# Mutating a minibinder against a bacterial ASCH domain-containing protein

Target, an ASCH domain-containing protein from bacteria: MHDIKTFINTPLNELKKMSIGEKVELLTYKKDRKIVITKQDQGTFHVVEDGFEHKEFKNIEAAKLEHLLKQLKSVEFPKNRKYYMVKHML

Starting binder: SKAEYIALQKMVAGFKAAAKRLLRDGKKAAKKAKKSKKSRRRVARMQEDLKLMSEFITRAQNSTDLNLIAALIKSMSRIVNRVTMLIKILLN

Structure prediction before any mutation:
Amino acid sequence: MHDIKTFINTPLNELKKMSIGEKVELLTYKKDRKIVITKQDQGTFHVVEDGFEHKEFKNIEAAKLEHLLKQLKSVEFPKNRKYYMVKHML
Amino acid sequence: SKAEYIALQKMVAGFKAAAKRLLRDGKKAAKKAKKSKKSRRRVARMQEDLKLMSEFITRAQNSTDLNLIAALIKSMSRIVNRVTMLIKILLN
């Protein structure tokens, strides 16, 4: 379990090390809401929001991923102090 | 760079042959697997991995981007290792 202050940088740093087809899930403490980020190639990601909103963001470039994640954090983790990060490796 | 492309596509063809063998062996392992929650999870993971490998082979065969092909090969190698291990576990 991680401090919410690391919600942006910790997942992004892990995704840099990960291979195509691997993904990161970011979950609320109750695990009732999540954001899933899948590495599609070296510079693009597929992002799924599954909580208060149900949205899919395809072909998100690495340069735009941080901004998107900040937006999704404000929607899905507005008052949360902690989160779970689960990595799905190949 | 033409030599690099040919070498990478040769590797992709090798992974395609490996995927065919692993699919066959995986089907046998799934049929012989114990009827437990753990075995069902391993079968599901194996099947997901093989589907993903097939998609990566297709993407690599249809690409001329050497960096993309190499990255896909790395992922295919990880899948082969994982599926080989799962098959061994399921047969024991």

All structures and outcomes here were computed rather than measured, with each effect judged by comparing predicted interfaces.

## Step 1: A71Y

The verdict on A71Y was a predicted loss in binding. In the starting design, A71 on the binder's third helix sat against the target's I20 and Q42. With tyrosine there, the binder could not be placed reliably on the target. The likely reason is that a space suited to a methyl group had no room for an aromatic ring. The starting design remained the running best.

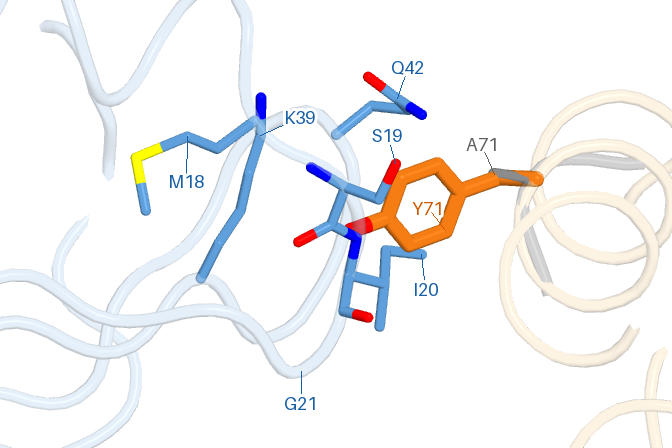
A71Y laid onto the earlier design's pose near target I20 and Q42, with the old side chain in gray, the new one in orange and target residues in blue. Dashes in these pictures mark polar contacts in a single prediction; the discussion ignores those that don't recur across predictions.

## Step 2: K74R+R78N+R82V

The K74R+R78N+R82V variant was predicted to be a weaker binder than the running best. Of these three helix 3 residues, R78 had done the most, making a hydrogen bond to target S19, a salt bridge with target E22 and a contact with target L90. K74 had only grazed the target's S19, and R82 its M89 and L90.

The variant gave no dependable binding geometry and was dropped. Asparagine is short and neutral, so losing the salt bridge is a plausible cause, although the three mutations were not separated.

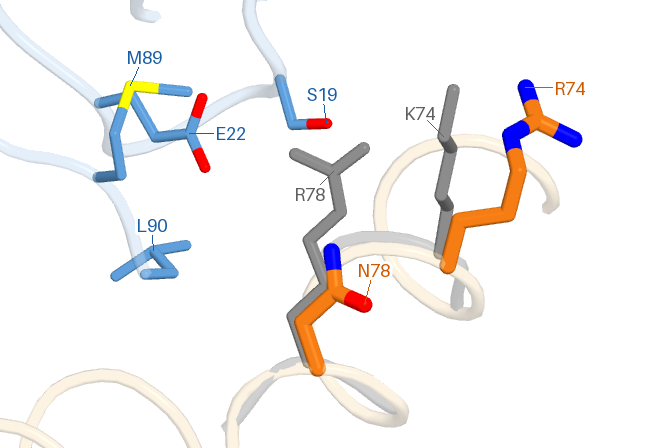
R78N and K74R laid onto the earlier design's pose, with target S19, E22, M89 and L90.

## Step 3: K74N

The takeaway for K74N was that predicted binding held steady. The lysine had merely brushed target S19, whereas asparagine formed a hydrogen bond to it. An exposed hydrogen bond often just replaces one to water, which may be why the new contact brought no clear benefit. K74 was retained.

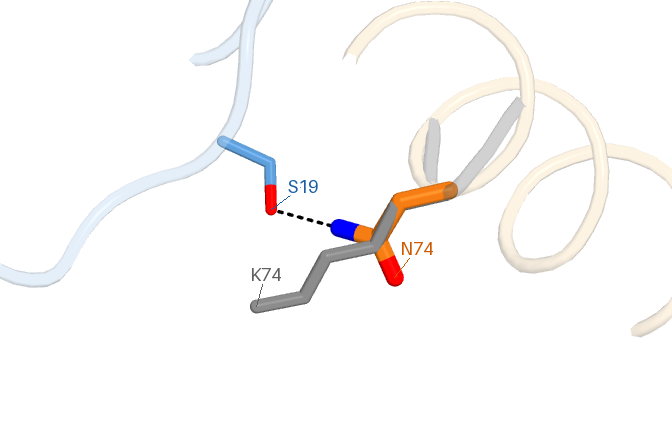
K74N beside target S19.

## Step 4: R45M+L68W+L72Y

When R45M+L68W+L72Y was introduced, the modelled complex was weaker. R45 on helix 2 had donated a hydrogen bond to the backbone of target M89. On helix 3, L72 had rested against target I20, while L68 had made only glancing contact with target I20 and D41.

No trustworthy arrangement emerged for this variant. A methionine side chain cannot replace arginine's hydrogen bond, and two larger rings might have fitted poorly around I20, but either explanation is an inference. None of the mutations was kept.

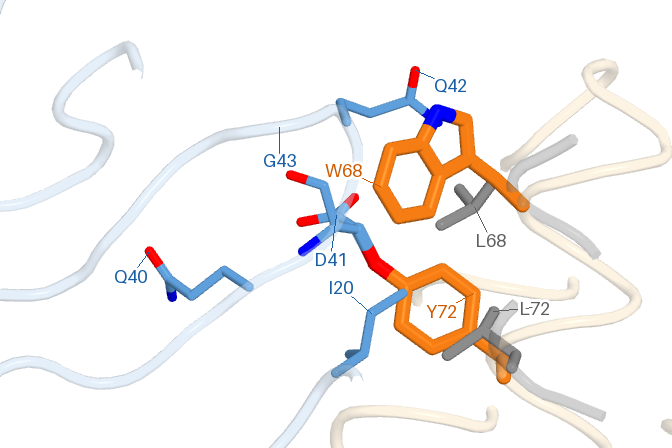
L68W and L72Y with target I20, Q40, D41 and Q42.

## Step 5: R59K+L68H+R78K

R59K+L68H+R78K gave a gain in predicted affinity. On helix 2, R59 had hydrogen-bonded to the backbone of target Q40, and K59 instead lay against target D41 and formed a salt bridge with it. Where L68 had hardly reached the target, H68 leaned on D41 and hydrogen-bonded to both its side chain and its backbone. K78 preserved the arginine's interactions with target S19, E22 and L90 and also pressed against S19. Elsewhere, binder A71 lost its contact with target Q42.

Giving the acidic D41 polar partners is a reasonable explanation, though no single mutation can take the credit. This variant became the running best.

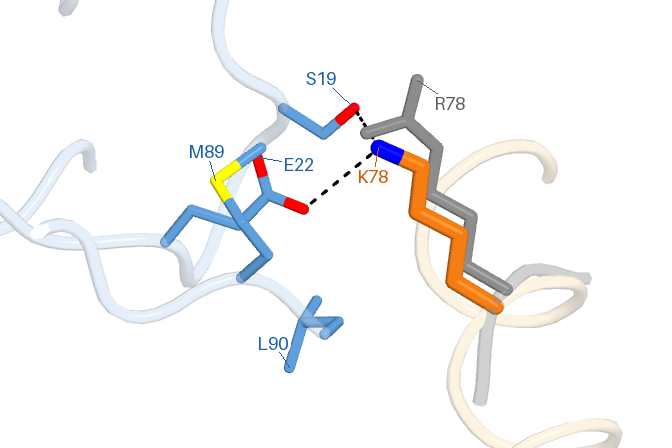
R78K with target S19, E22, M89 and L90.

## Step 6: D49F+L52T+S75I

For D49F+L52T+S75I, the computed verdict was a large loss. D49 and L52 on helix 2 had been marginal contacts, both near target L90 and L52 also near target G21. S75 on helix 3 had hydrogen-bonded to the backbone of target I20.

The variant's position on the target was too uncertain to read contacts from. Isoleucine has no hydroxyl and adds branched bulk close to the target's main chain, which made S75I a suspect, but the helix 2 mutations may have contributed. The step 5 design stayed in place.

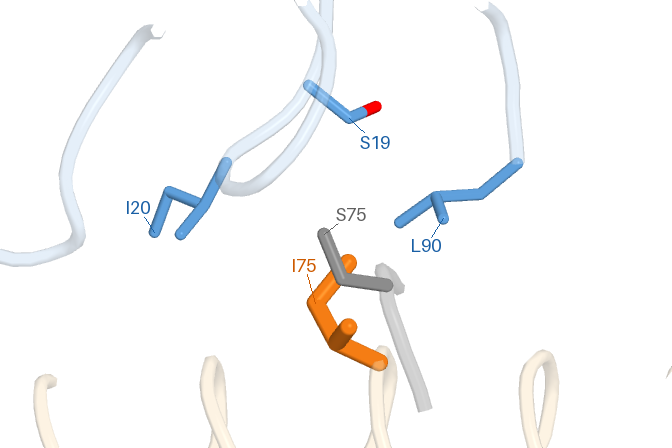
S75I with target S19, I20 and L90.

## Step 7: K59N+K78L

The K59N+K78L variant was modelled as a weaker binder than the running best. N59 exchanged the salt bridge with target D41 for a hydrogen bond. L78 still touched target L90 but gave up the hydrogen bond to target S19 and the salt bridge with target E22. Binder H68 also lost its hydrogen bond to the D41 side chain.

Two acidic target residues lost their positive partners at once, which probably mattered, although the cost cannot be divided between the sites. Both lysines stayed.

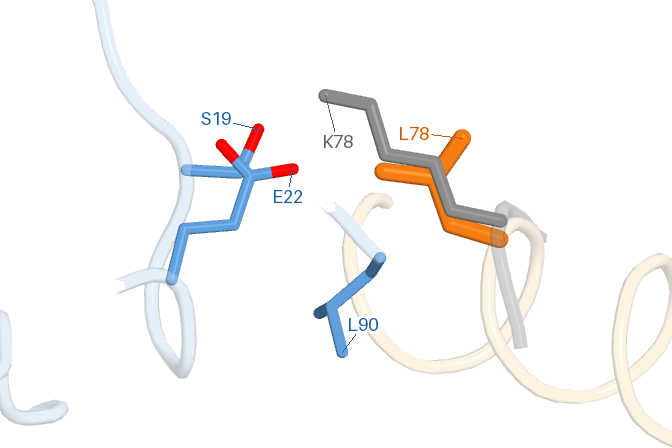
K78L with target S19, E22 and L90.

## Step 8: D49L+K59R

The upshot of D49L+K59R was that predicted binding improved. L49 only skimmed target L90, as the aspartate had. R59 kept the salt bridge with target D41 without the lysine's close packing, and binder H68 lost its hydrogen bond to the D41 backbone.

These contacts do not explain the gain. Removing a negative charge near the hydrophobic L90, the last residue of the target chain, might have helped. Both mutations were carried forward, making the running best D49L+L68H+R78K relative to the start.

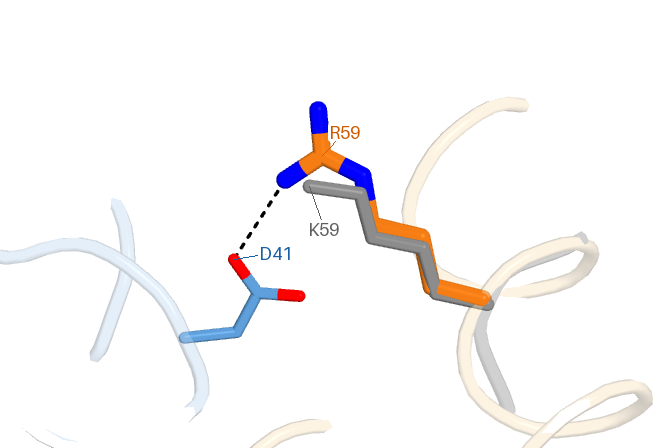
K59R beside target D41.

## Step 9: R82L

With R82L introduced, the complex was predicted to be weaker. In the running best, R82 lay against target L90 and hydrogen-bonded to its backbone. Leucine kept the nonpolar contact but could not make the bond, and binder R45 also lost its hydrogen bond to the backbone of target M89.

This single mutation suggests that the end of the target chain needs hydrogen-bond donors as well as a surface to rest on. R82 was retained.

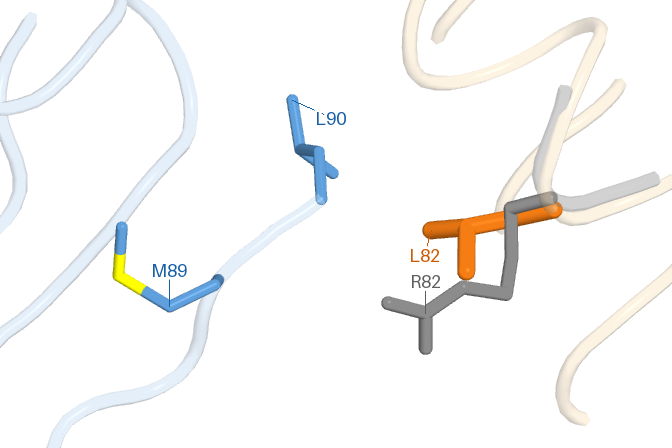
R82L with target M89 and L90.

## Step 10: R59S+R82L

R59S+R82L led to a loss in predicted affinity. S59 made a hydrogen bond to target D41 in place of the salt bridge, and L82 again touched target L90 without bonding to its backbone. Binder R45 lost its bond to target M89, A71 came away from target I20, and K78 no longer pressed against target S19.

Since R82L had been unfavorable alone, this step said little about serine at position 59. The running best was unchanged.

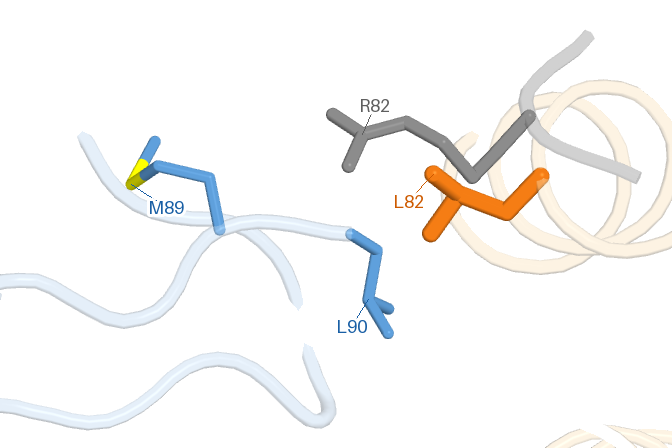
R82L in the double mutant, with target M89 and L90.

## Step 11: S75T

The verdict on S75T was a large predicted loss. Threonine kept the serine's hydrogen bond to the backbone of target I20 and even added a contact with target L90. The losses appeared elsewhere: binder A71 parted from target I20, binder I79 from target L90, and binder R45 from the backbone of target M89.

Threonine is only one methyl group larger than serine, so the site seems too tight to accept a branch without displacing neighboring contacts. Preserving the hydrogen bond was not enough, and S75 stayed.

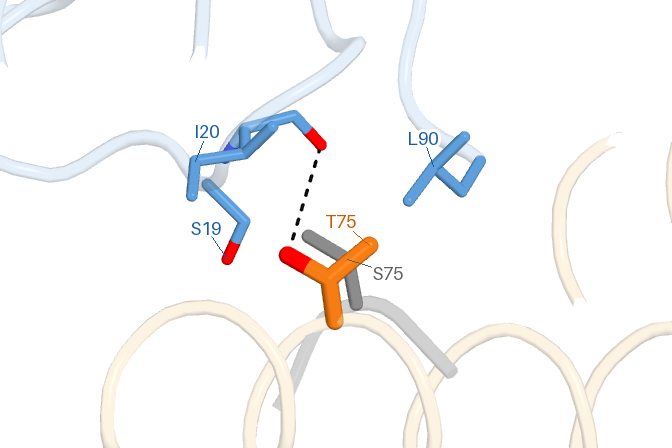
S75T with target S19, I20 and L90.

## Step 12: S75D+R82L

The S75D+R82L variant was predicted to be a far weaker binder than the running best. It replaced the side chains that had hydrogen-bonded to the target backbone at I20 and L90, and no reliable complex was obtained.

The drop exceeded that for R82L alone, which pointed to an added cost from S75D. Aspartate is larger than serine and costly to strip of water, and it may also have been repelled by target E22. Neither mutation was kept.

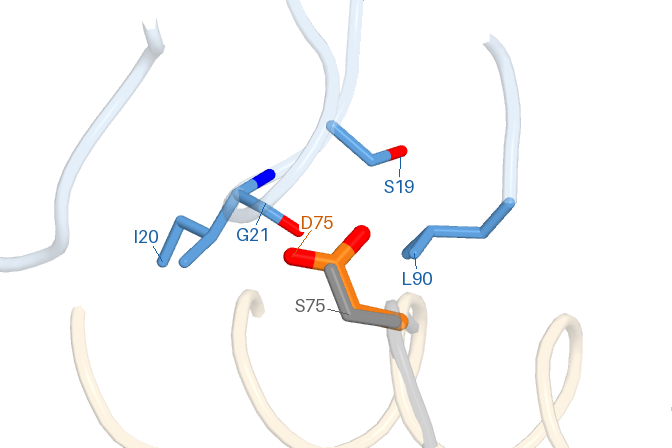
S75D laid onto the earlier design's pose, with target S19, I20, G21 and L90.

## Step 13: R21K+R59Q

The takeaway for R21K+R59Q was that modelled binding stayed about level. Binder position 21, on helix 1, had no consistent contact with the target as either residue. Q59 rested against target D41 but lacked the arginine's salt bridge.

Assuming R21K had little effect, a positive charge at position 59 was not essential, and a long polar side chain could serve about as well. The step 8 design remained the running best.

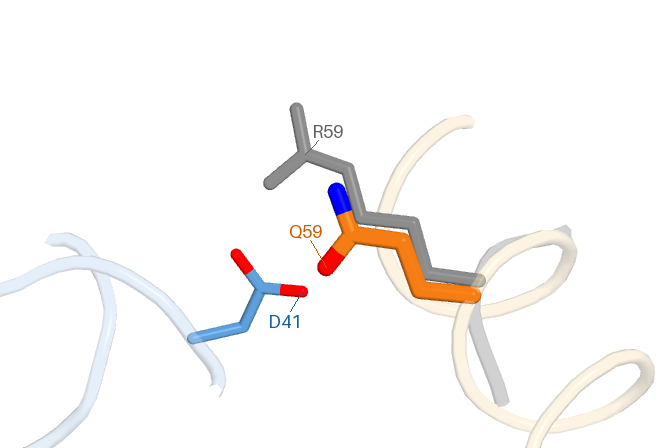
R59Q beside target D41.

## Step 14: A71G

When A71G was introduced, the predicted strength of the complex was about the same. Without the methyl group, position 71 kept only a faint contact with target I20, while binder H68 gained a hydrogen bond to target Q42. The two changes may have offset each other. Taken with A71Y, this suggested that being small mattered more here than filling the space. Alanine was retained.

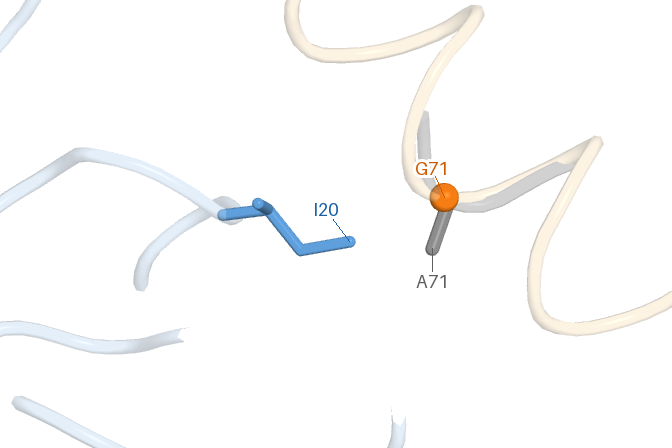
A71G beside target I20.

## Step 15: H68N+L72W+R82N

H68N+L72W+R82N produced a loss in predicted affinity. H68 had hydrogen-bonded to target D41 and touched both D41 and Q42, whereas N68 bonded to the Q42 backbone instead. W72 kept the leucine's contact with target I20 and extended to D41. N82 still bonded to the backbone of target L90 but no longer lay against that residue.

Binder L49 and F56 gained contacts with target L90 and G21 respectively, while R59 lost its salt bridge. One reading is that D41 was left beside a bulky ring without its polar partners, which the extra packing could not repay. The variant was set aside.

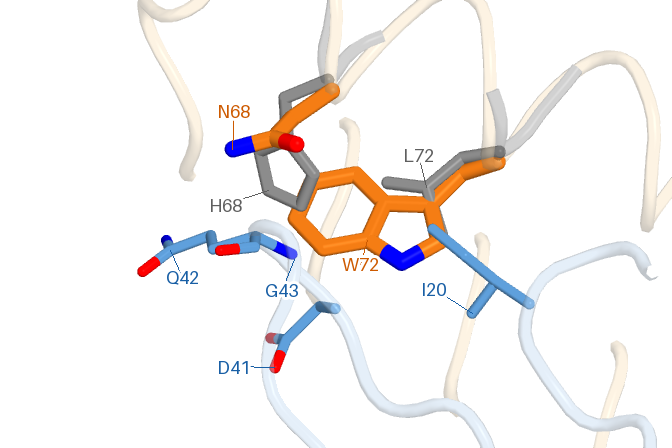
H68N and L72W with target I20, D41, Q42 and G43.

## Step 16: F56D+R59K+K78N

For F56D+R59K+K78N, the computed verdict was a large loss. F56 on helix 2 had covered target I20, R59 had paired with target D41, and K78 had engaged target S19 and E22. The variant had no convincing placement on the target.

Lysine at position 59 had been part of an earlier running best, so suspicion falls more on putting a charge beside the hydrophobic I20 and on removing the partner of E22. Nothing was carried forward.

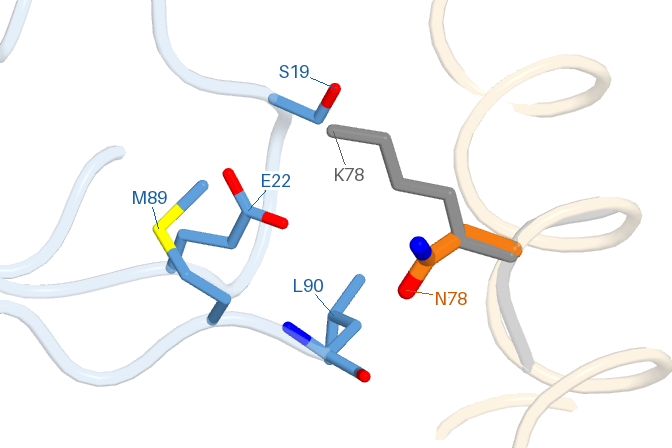
K78N laid onto the earlier design's pose, with target S19, E22, M89 and L90.

## Step 17: H68Q

The H68Q variant was predicted to be a stronger binder than the running best. Glutamine kept the hydrogen bond to target D41 while giving up the histidine's packing against target D41 and Q42. Binder R59 gained a hydrogen bond to the backbone of target Q40 and held on to its salt bridge.

The flexible amide may have satisfied D41 while leaving the arginine more room to settle. H68Q was kept.

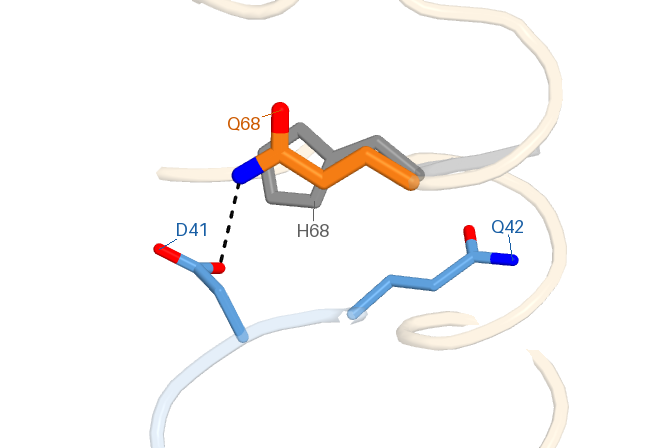
H68Q with target D41 and Q42.

## The final design and what this target wants

The best design overall was the step 17 variant, D49L+L68Q+R78K relative to the start. Its predicted binding was far better than the starting design's, and its interface was modelled with confidence.

Final binder: SKAEYIALQKMVAGFKAAAKRLLRDGKKAAKKAKKSKKSRRRVARMQELLKLMSEFITRAQNSTDLNQIAALIKSMSKIVNRVTMLIKILLN

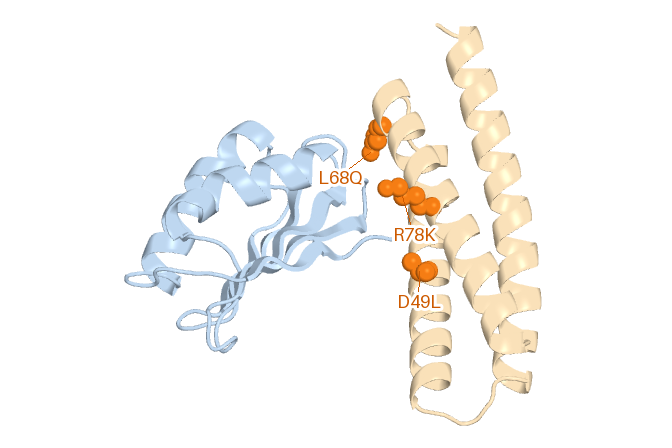
The whole final complex, with the target in pale blue, the binder in pale orange and side chains that differ from the start as orange spheres.

The predictions favored a close fit around target I20, with hydrophobic F56 and L72, a small residue at binder position 71, and serine at 75 bonding to the I20 backbone. Every variant that replaced S75 fared far worse, even with threonine alone. At the end of the target chain, they favored I79 against L90, with R45 and R82 donating hydrogen bonds to the backbones of M89 and L90.

The target's acidic residues were best served by lysine at binder position 78, reaching E22 and neighboring S19, and by glutamine at 68 with a long polar residue at 59, both facing D41. The predictions argued most directly against bulk at 71 or 75 and leucine at 82. Neutral residues at 78, aromatic rings at 72 and aspartate at 56 also look best avoided, though that evidence, like the support for L49, came only from combined mutations.